# Reading a nanobody interface with an LprI-domain protein

Our target is a lysozyme inhibitor LprI N-terminal domain-containing protein from Burkholderiales. Its site is mostly helical, with nonpolar patches around F71 and I74 and around L127 and I131, flanked by arginines... 

Let us begin with the sequences, numbered sequentially along each chain rather than by an antibody scheme.

Target: MFRHLVIVTCAALLGHTAAAQSEAASAPPNPFFLEAADCAAAFEARVIERKAQPRSEARNQAILHDTELGFVYIGVAYRRGLRNPAADEMLKAAEKRWSQLSKRDQAKRLASCVTQAEQLMEDVSGLERFIVKNRASARVDRLLEKEAQATQAKP

Starting nanobody: QVQLVESGGGLAKPGGSLRLSCVATGTIKSNDLLGWYRQAPGKDRELVAEIFGKRITNYADSVKGRFTISRDDAKNAVYLQMSDLKSEDTAVYYCNIIQFDDDGPFNPGDDYWGQGTRVTVSS

Folding the sequences together gives this model.
């Protein structure tokens, strides 16, 4: 797989200076990067909801799965050239768009995101899939560790 | 901040071998993604090989079975053993390291590139 980051960086040699700044206000964002940001925000929101549920192995596995699906979008977007600060700005904008959706429209977006993220997970290389799952496991282990510590810190 | 220095490029005959080395000024972590890319004249830069952890690798189809990536974290180094070289392997080869946050998402924190080492395979 090509490192799309490098390809985008090389394309920036074609004059990515003042013109890029003026176009940022008027140019439409890359459709895939918008999808990745919207779906990452949706999965983050569902992880937050699942964290509020009673603790169980089933709940923990659901959190892990949603984290994996969010991370495959983030990883593919990064390899296709999305970088900070634009990546952070797009995620923040997507979180706002998510919060403005009705519950019905949130459910519709989540269903579409799951289908598309599962396809991405199958399409990436075995190494990329391993990294996504490895990073998601690390994140969820820390979430569960912080939960255990907060419970033990009660007076 | 990580700076990368590639070495080991040069002239080779078809069927020959070269070993590329890349040494980092910073510490390479076990969770870093290390890779080799190449750019032939007039072409886009392409992935050649990458390694995560000790043994999780990915190779471009064009080099599979001929090239081997490895890492030595104690020496802050990544290597590309190139065997059965072909004229289409002629390119500038670049080392890359992507570092991840400890508990961040798959959005890699920083990626670093070397200046490149030229490999020429001519009959």
């Amino acid at each position: 797989m090509f490192r799309h980051l490098v390809i985008v960086t090389c394309a920036a040699l074609l004059g990515h200076t003042a013109a890029a700044q003026s176009e940022a206000a008027s140019a439409p964002p890359n459709p895939f990067f918008l999808e990745a940001a919207d779906c990452a925000a949706a999965f983050e929101a569902r992880v937050i909801e699942r964290k509020a549920q009673p603790r169980s192995e089933a709940r923990n596995q659901a959190i892990l799965h949603d984290t994996e699906l969010g991370f495959v979008y983030i990883g593919v977007a990064y390899r296709r050239g999305l970088r900070n600060p634009a990546a952070d700005e797009m995620l923040k904008a997507a979180e706002k768009r998510w919060s403005q959706l009705s519950k019905r429209d949130q459910a519709k977006r989540l269903a579409s995101c799951v289908t598309q993220a599962e396809q991405l997970m199958e399409d990436v290389s075995g190494l990329e899939r391993f990294i996504v799952k490895n990073r998601a496991s690390a994140r969820v282990d820390r979430l569960l560790e912080k939960e255990a510590q907060a419970t033990q810190a009660k007076p | 901040q990580v700076q990368l220095v590639e070495s080991g490029g040069g002239l080779a005959k078809p069927g020959g071998s070269l070993r590329l080395s890349c040494v980092a000024t910073g510490t390479i972590k076990s969770n870093d993604l290390l890779g080799w890319y190449r750019q032939a004249p007039g072409k886009d830069r392409e992935l050649v090989a990458e390694i995560f952890g000790k043994r999780i690798t990915n190779y471009a189809d064009s080099v599979k079975g001929r090239f081997t990536i490895s890492r030595d974290d104690a020496k802050n180094a990544v290597y590309l053993q190139m065997s059965d070289l072909k004229s289409e392997d002629t390119a500038v080869y670049y080392c890359n390291i992507i570092q991840f946050d400890d508990d961040g998402p798959f959005n890699p924190g920083d990626d670093y590139w070397g200046q490149g080492t030229r490999v020429t395979v001519s009959s």

Every structure and outcome here is a computational prediction, with no experimental measurement behind it.

At the start, the binder's CDR1 and CDR2 cover target L127 and I131, while CDR3 reaches Y78, R135 and R139. Each round is compared with the best design so far, the parent sequence. Replacements are always in the binder, and in CDR3 unless we say otherwise.

## 1. N96L and F106V

This pair is predicted to be damaging. Leucine cannot make the hydrogen bond that N96 offers target R3. Valine keeps the contacts with target G75 and I131 and adds V132, but the binder repositions and its W113 also leaves R3. We keep the starting sequence.

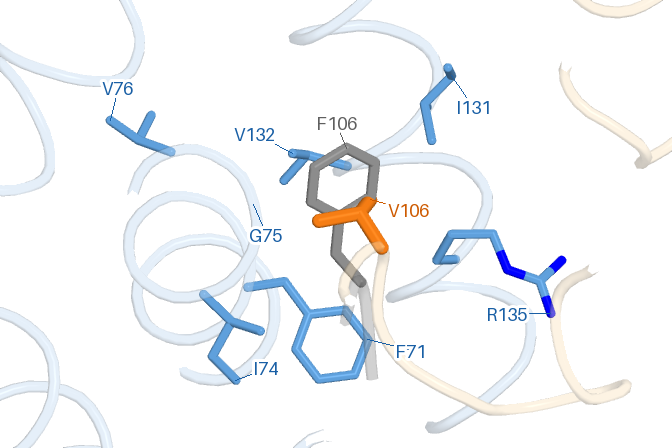
F106V near target G75, I131 and V132, with the old side chain gray, the new one orange and target residues blue. Each close-up shows one of several predicted models, with close polar atoms joined by dashes; only those that persist from model to model count as bonds in the text.

## 2. G109P

The proline is predicted to be advantageous. Glycine has no lasting partner here, whereas proline rests against target Y78. The binder settles differently: its P105 reaches target L91, and the backbone at 102 and 104 hydrogen-bonds to R139. Proline restricts the backbone, so it may hold the loop in a useful shape. G109P enters the parent sequence.

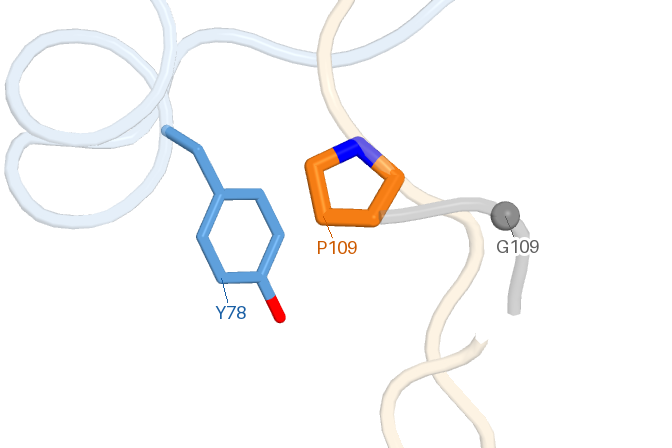
G109P beside target Y78.

## 3. D102E and P109D

Together, these are predicted to be damaging. In the parent sequence, D102 forms a salt bridge with target R135 and backbone hydrogen bonds to R139 and R142; E102 makes only a backbone bond to R135. Aspartate at 109 gives up Y78, and the binder moves. We keep neither replacement.

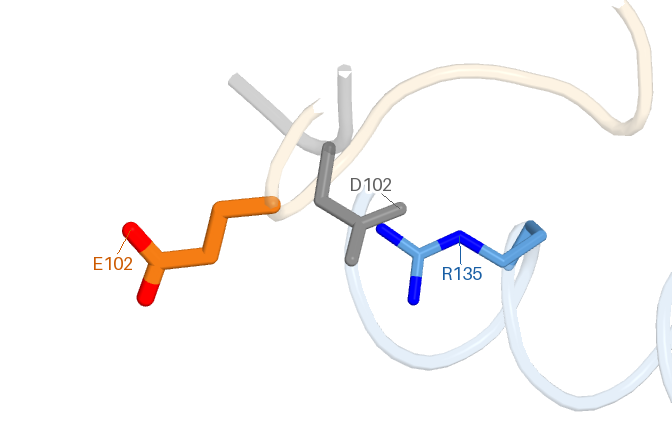
D102E near target R135, with the old binder laid onto the new pose.

## 4. P105F

We get a strongly damaging prediction. Phenylalanine trades proline's contact with target L91 for E44, V47 and R139. Meanwhile, binder P108 loses I74 and Y78, and D103 loses its salt bridge to R142. The bulky ring probably makes its own contacts at its neighbors' expense, so proline stays.

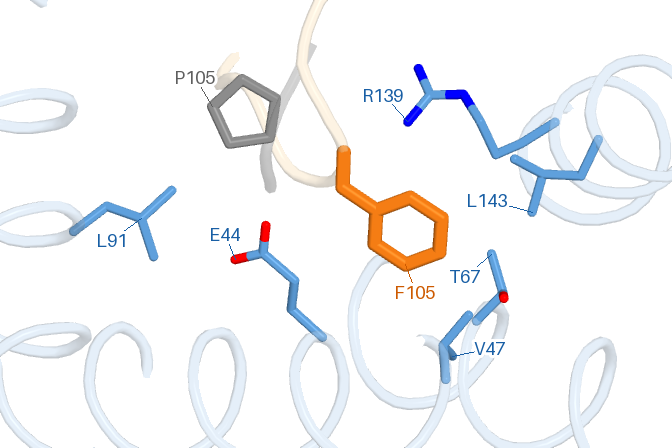
P105F among target E44, V47, L91 and R139.

## 5. F100Y and F106I

These replacements are predicted to be tolerated, with no real change. Y100 meets target I131 and R135 just as phenylalanine does. In the parent sequence, F106 now fills a pocket lined by target A40, F43, E44, T67, G70, F71 and I74. Isoleucine covers less of it but adds a backbone hydrogen bond to E44, perhaps compensating. Neither is adopted.

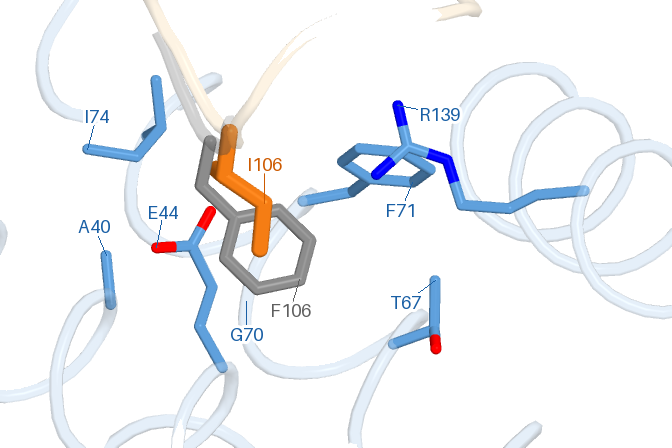
F106I near target E44, G70, F71 and I74.

## 6. N107G

Removing this side chain is predicted to be very damaging. The hydrogen bond to target D88 disappears, and glycine only grazes I74 and R135. Binder P105 loses L91, and P108 loses I74 and Y78, suggesting that glycine loosens this whole stretch. We retain asparagine.

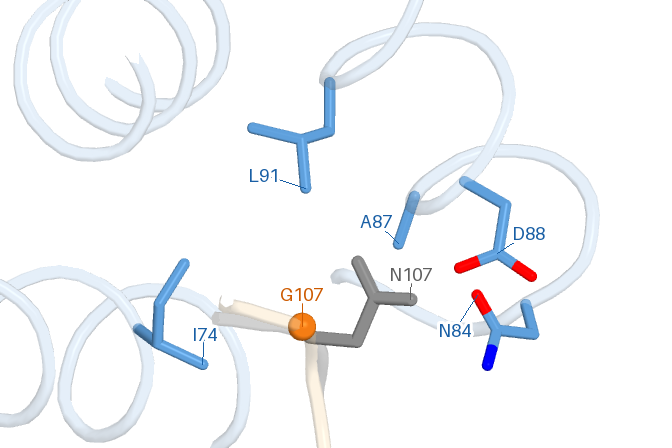
N107G near target I74 and D88.

## 7. I98G and F106R

The prediction for this combination is damaging. Glycine loses isoleucine's contact with target Y78. Arginine abandons the pocket for L91 and a salt bridge with D88, and the binder repositions. The new charge pair apparently cannot repay the lost packing, and the parent sequence stands.

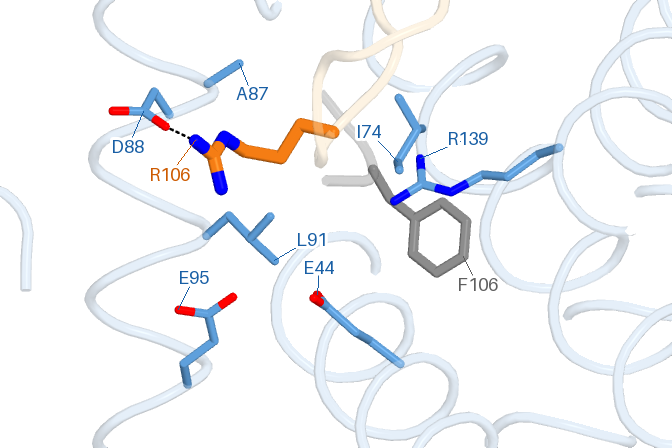
F106R near target D88 and L91.

## 8. F106L and D111G

Here the pair is predicted to be damaging. Leucine reaches only A40, G70 and F71 in the target's pocket. G111 hydrogen-bonds to Y78 through its backbone, but lacks the carboxylate that pairs with target R83. Either loss could matter, and we discard both replacements.

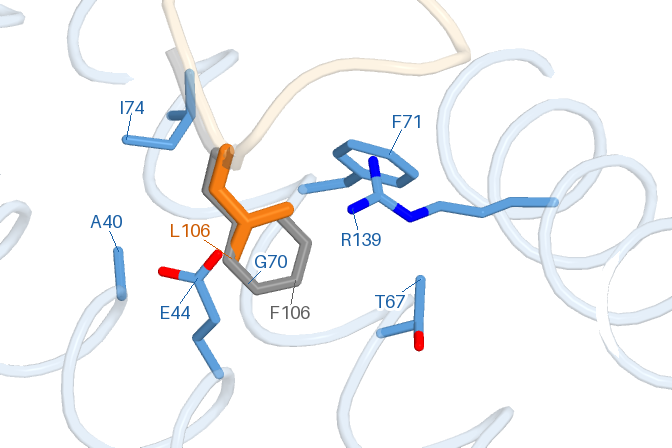
F106L near target A40, G70 and F71.

## 9. F106Y

Adding a hydroxyl is predicted to be damaging. Tyrosine touches the same pocket residues as phenylalanine, while binder P108 loses target L82. Burying a polar group may carry a cost in this arrangement, but the contacts offer little explanation. The parent sequence is unchanged.

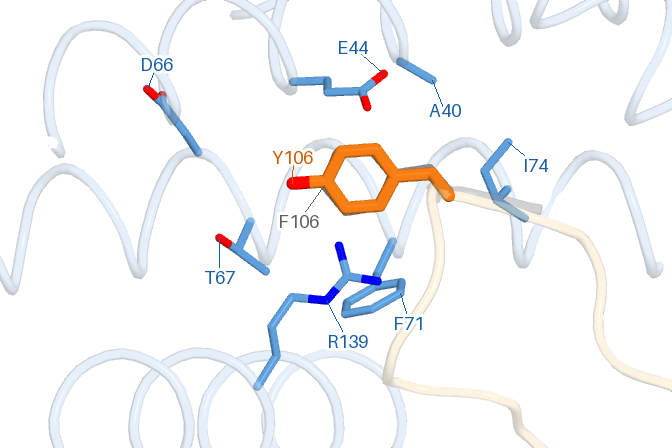
F106Y among target A40, E44, T67, F71 and I74.

## 10. G104F and P109V

This pair is predicted to be severely damaging. In the parent sequence, the G104 backbone bonds to target R139 and P109 leans on Y78. The variant cannot be placed reliably on the target, so we cannot read its contacts. Crowding at 104 and a freer backbone at 109 are both plausible causes. We drop both.

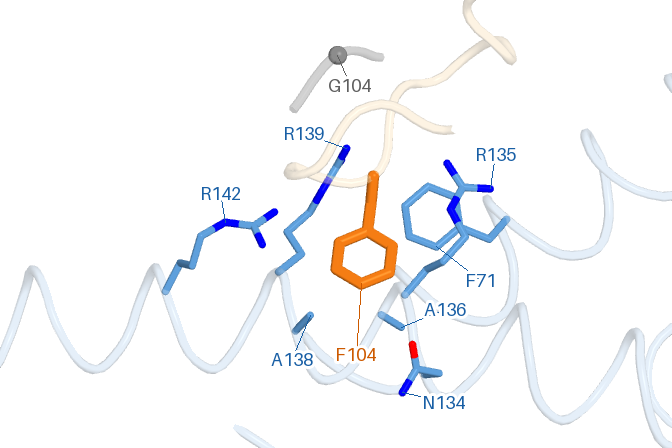
G104F near target R135 and R139, with the variant laid onto the earlier design's pose.

## 11. N107T and P108L

Both together are predicted to be tolerated, leaving us about level. Threonine loses the hydrogen bond to target D88 and merely brushes it. Leucine keeps proline's contacts with Y78, L82 and A87, exchanging I74 for R83. The D88 bond thus looks dispensable here, so glycine's flexibility may have mattered in round 6. We keep the parent sequence.

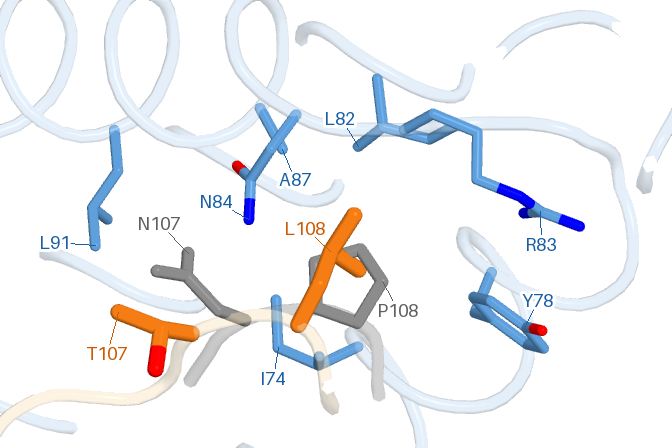
P108L and N107T near target Y78, L82, R83 and A87.

## 12. I98V and D102E

This combination is predicted to be advantageous. The smaller valine still reaches target Y78. The longer glutamate keeps the backbone bonds to R139 and R142 and moves its salt bridge from R135 to R142. Unlike in round 3, E102 has P109 alongside it, though we cannot credit either new replacement alone. Both join the parent sequence.

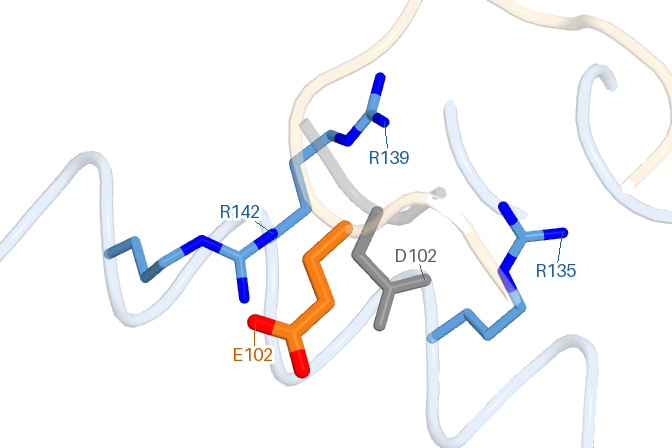
D102E beside target R135, R139 and R142.

## 13. G104S and F106Y

The outcome is predicted to be advantageous. Serine loses glycine's backbone bond to target R139, and tyrosine keeps A40, E44, G70 and F71 while releasing F43 and T67. Nearby, binder E102 gains a salt bridge to R135, and P105 meets F71 and R139. Given round 9, tyrosine's value seems to depend on the surrounding loop. We carry both forward.

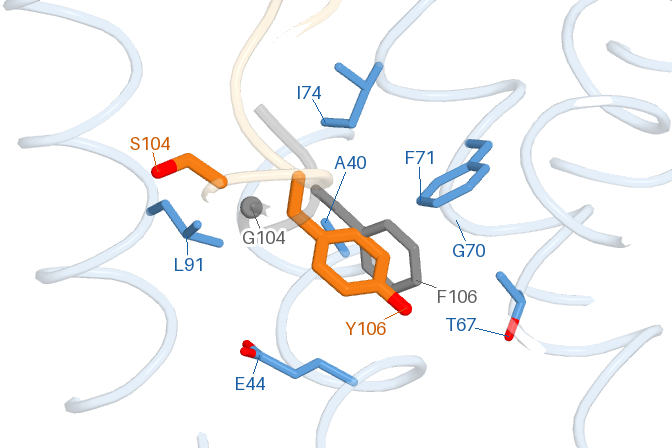
F106Y and G104S near target A40, E44, G70 and F71.

## 14. I56E and P109Y

These are predicted to be damaging. In CDR2, glutamate keeps target F130 but loses L127, a poor partner for a charge. Y109 spreads from Y78 to I74, G75 and R135, yet the binder moves, with L33 and F52 leaving L127 and F100 leaving I131. The weakened nonpolar patch may outweigh the gains. Neither is kept.

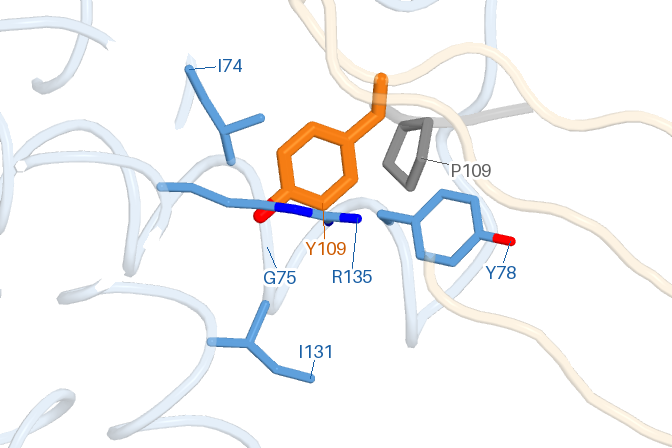
P109Y among target I74, G75, Y78 and R135.

## 15. F100L and E102T

The pair is predicted to be highly damaging. Leucine preserves the contacts with target I131 and R135. Threonine loses both the R135 salt bridge and the backbone bond to R139, and binder Y106 slips from A40 and G70. The visible losses point toward 102, but leucine may contribute. The parent sequence stands.

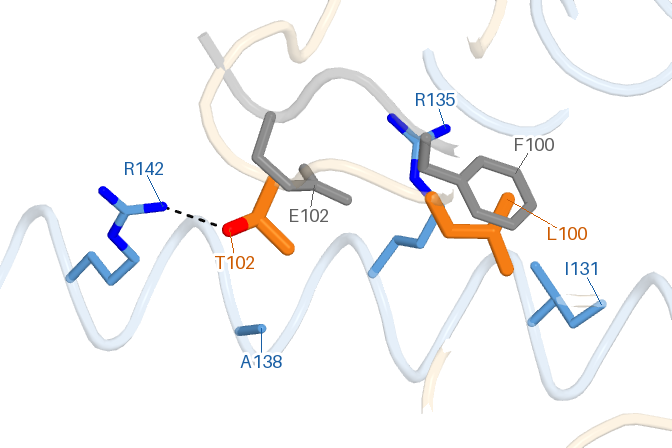
E102T and F100L near target I131, R135 and R142.

## 16. T57W and E102I

A large damaging effect is predicted. In CDR2, tryptophan only skims target L127, as threonine does. I102 keeps the backbone bond to R139 and lies against A138 and R142, but cannot form the R135 salt bridge. Binder P108 also loses I74 and R83. New salt bridges from D103 apparently do not compensate, and we keep neither replacement.

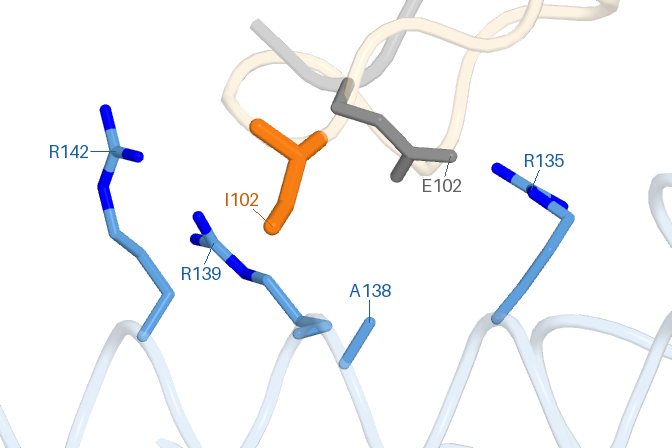
E102I near target R135, A138, R139 and R142.

## 17. F52Y and E102P

This pair is predicted to be tolerated, with little net change. In CDR2, Y52 keeps target L127, F130 and I131 and adds a hydrogen bond to N134. Proline gives up glutamate's bonds to R135 and R139. An acid at 102 is therefore not indispensable; the new hydrogen bond or a stiffer loop may offset its loss. The parent sequence remains.

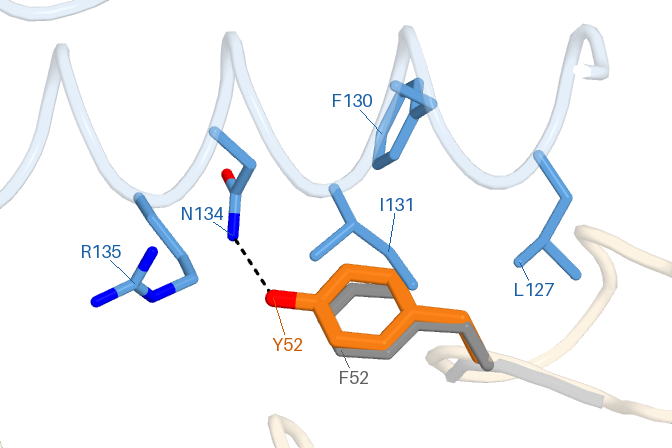
F52Y beside target L127, F130, I131 and N134.

## 18. P109M

Methionine is predicted to be strongly damaging. It still touches target Y78, but the binder shifts: E102 loses its R139 bond, P105 leaves F71 and Y106 leaves G70. We infer that proline's backbone constraint matters beyond its contact with Y78, and we keep it.

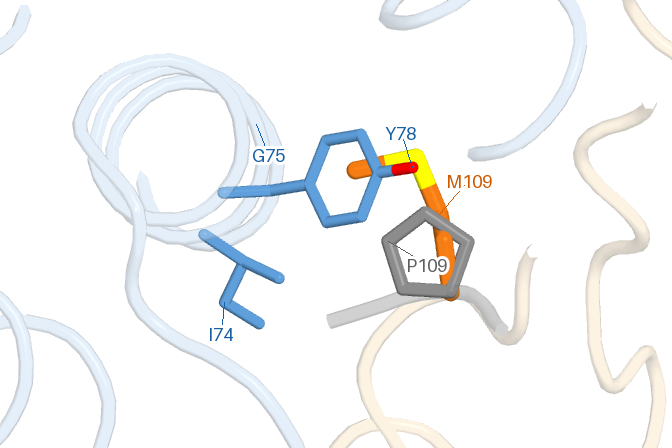
P109M near target I74, G75 and Y78.

## What this target asks of a binder

The best design comes from round 13. It carries I98V, D102E, G104S, F106Y and G109P, and is predicted to be far better than the start, with a confidently modelled interface.

Final sequence: QVQLVESGGGLAKPGGSLRLSCVATGTIKSNDLLGWYRQAPGKDRELVAEIFGKRITNYADSVKGRFTISRDDAKNAVYLQMSDLKSEDTAVYYCNIVQFDEDSPYNPPDDYWGQGTRVTVSS

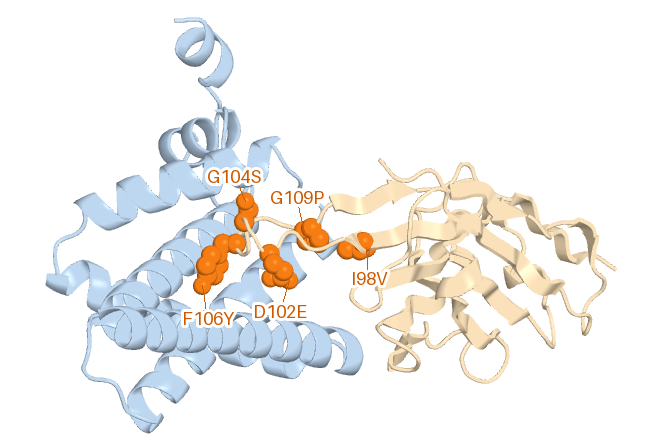
The final complex, with the target pale blue, the binder pale orange and side chains that differ from the start as orange spheres.

The predictions favor a well-shaped CDR3. Proline at 109 has the clearest support, followed by proline at 105 and a side chain at 107, where asparagine bonds to target D88. They favor an aromatic ring at 106, beside target A40, G70 and F71, with the choice of ring depending on the loop.

Nonpolar binder residues carry much of the rest: L33, F52, I56 and F100 cover the target's L127, F130 and I131 patch, while V98 and P108 meet Y78. Acids at binder positions 50, 102 and 111 pair with target R79, R135 and R83, although position 50 is never varied and 102 allows an exception.

The predictions argue against phenylalanine at 105, glycine at 107 and replacing P109. With less certainty, because those replacements come in pairs, they disfavor bulk at 104, charge at 56 or 106, and threonine or isoleucine at 102. Above all, they favor side chains that fit without pulling their neighbors off the target.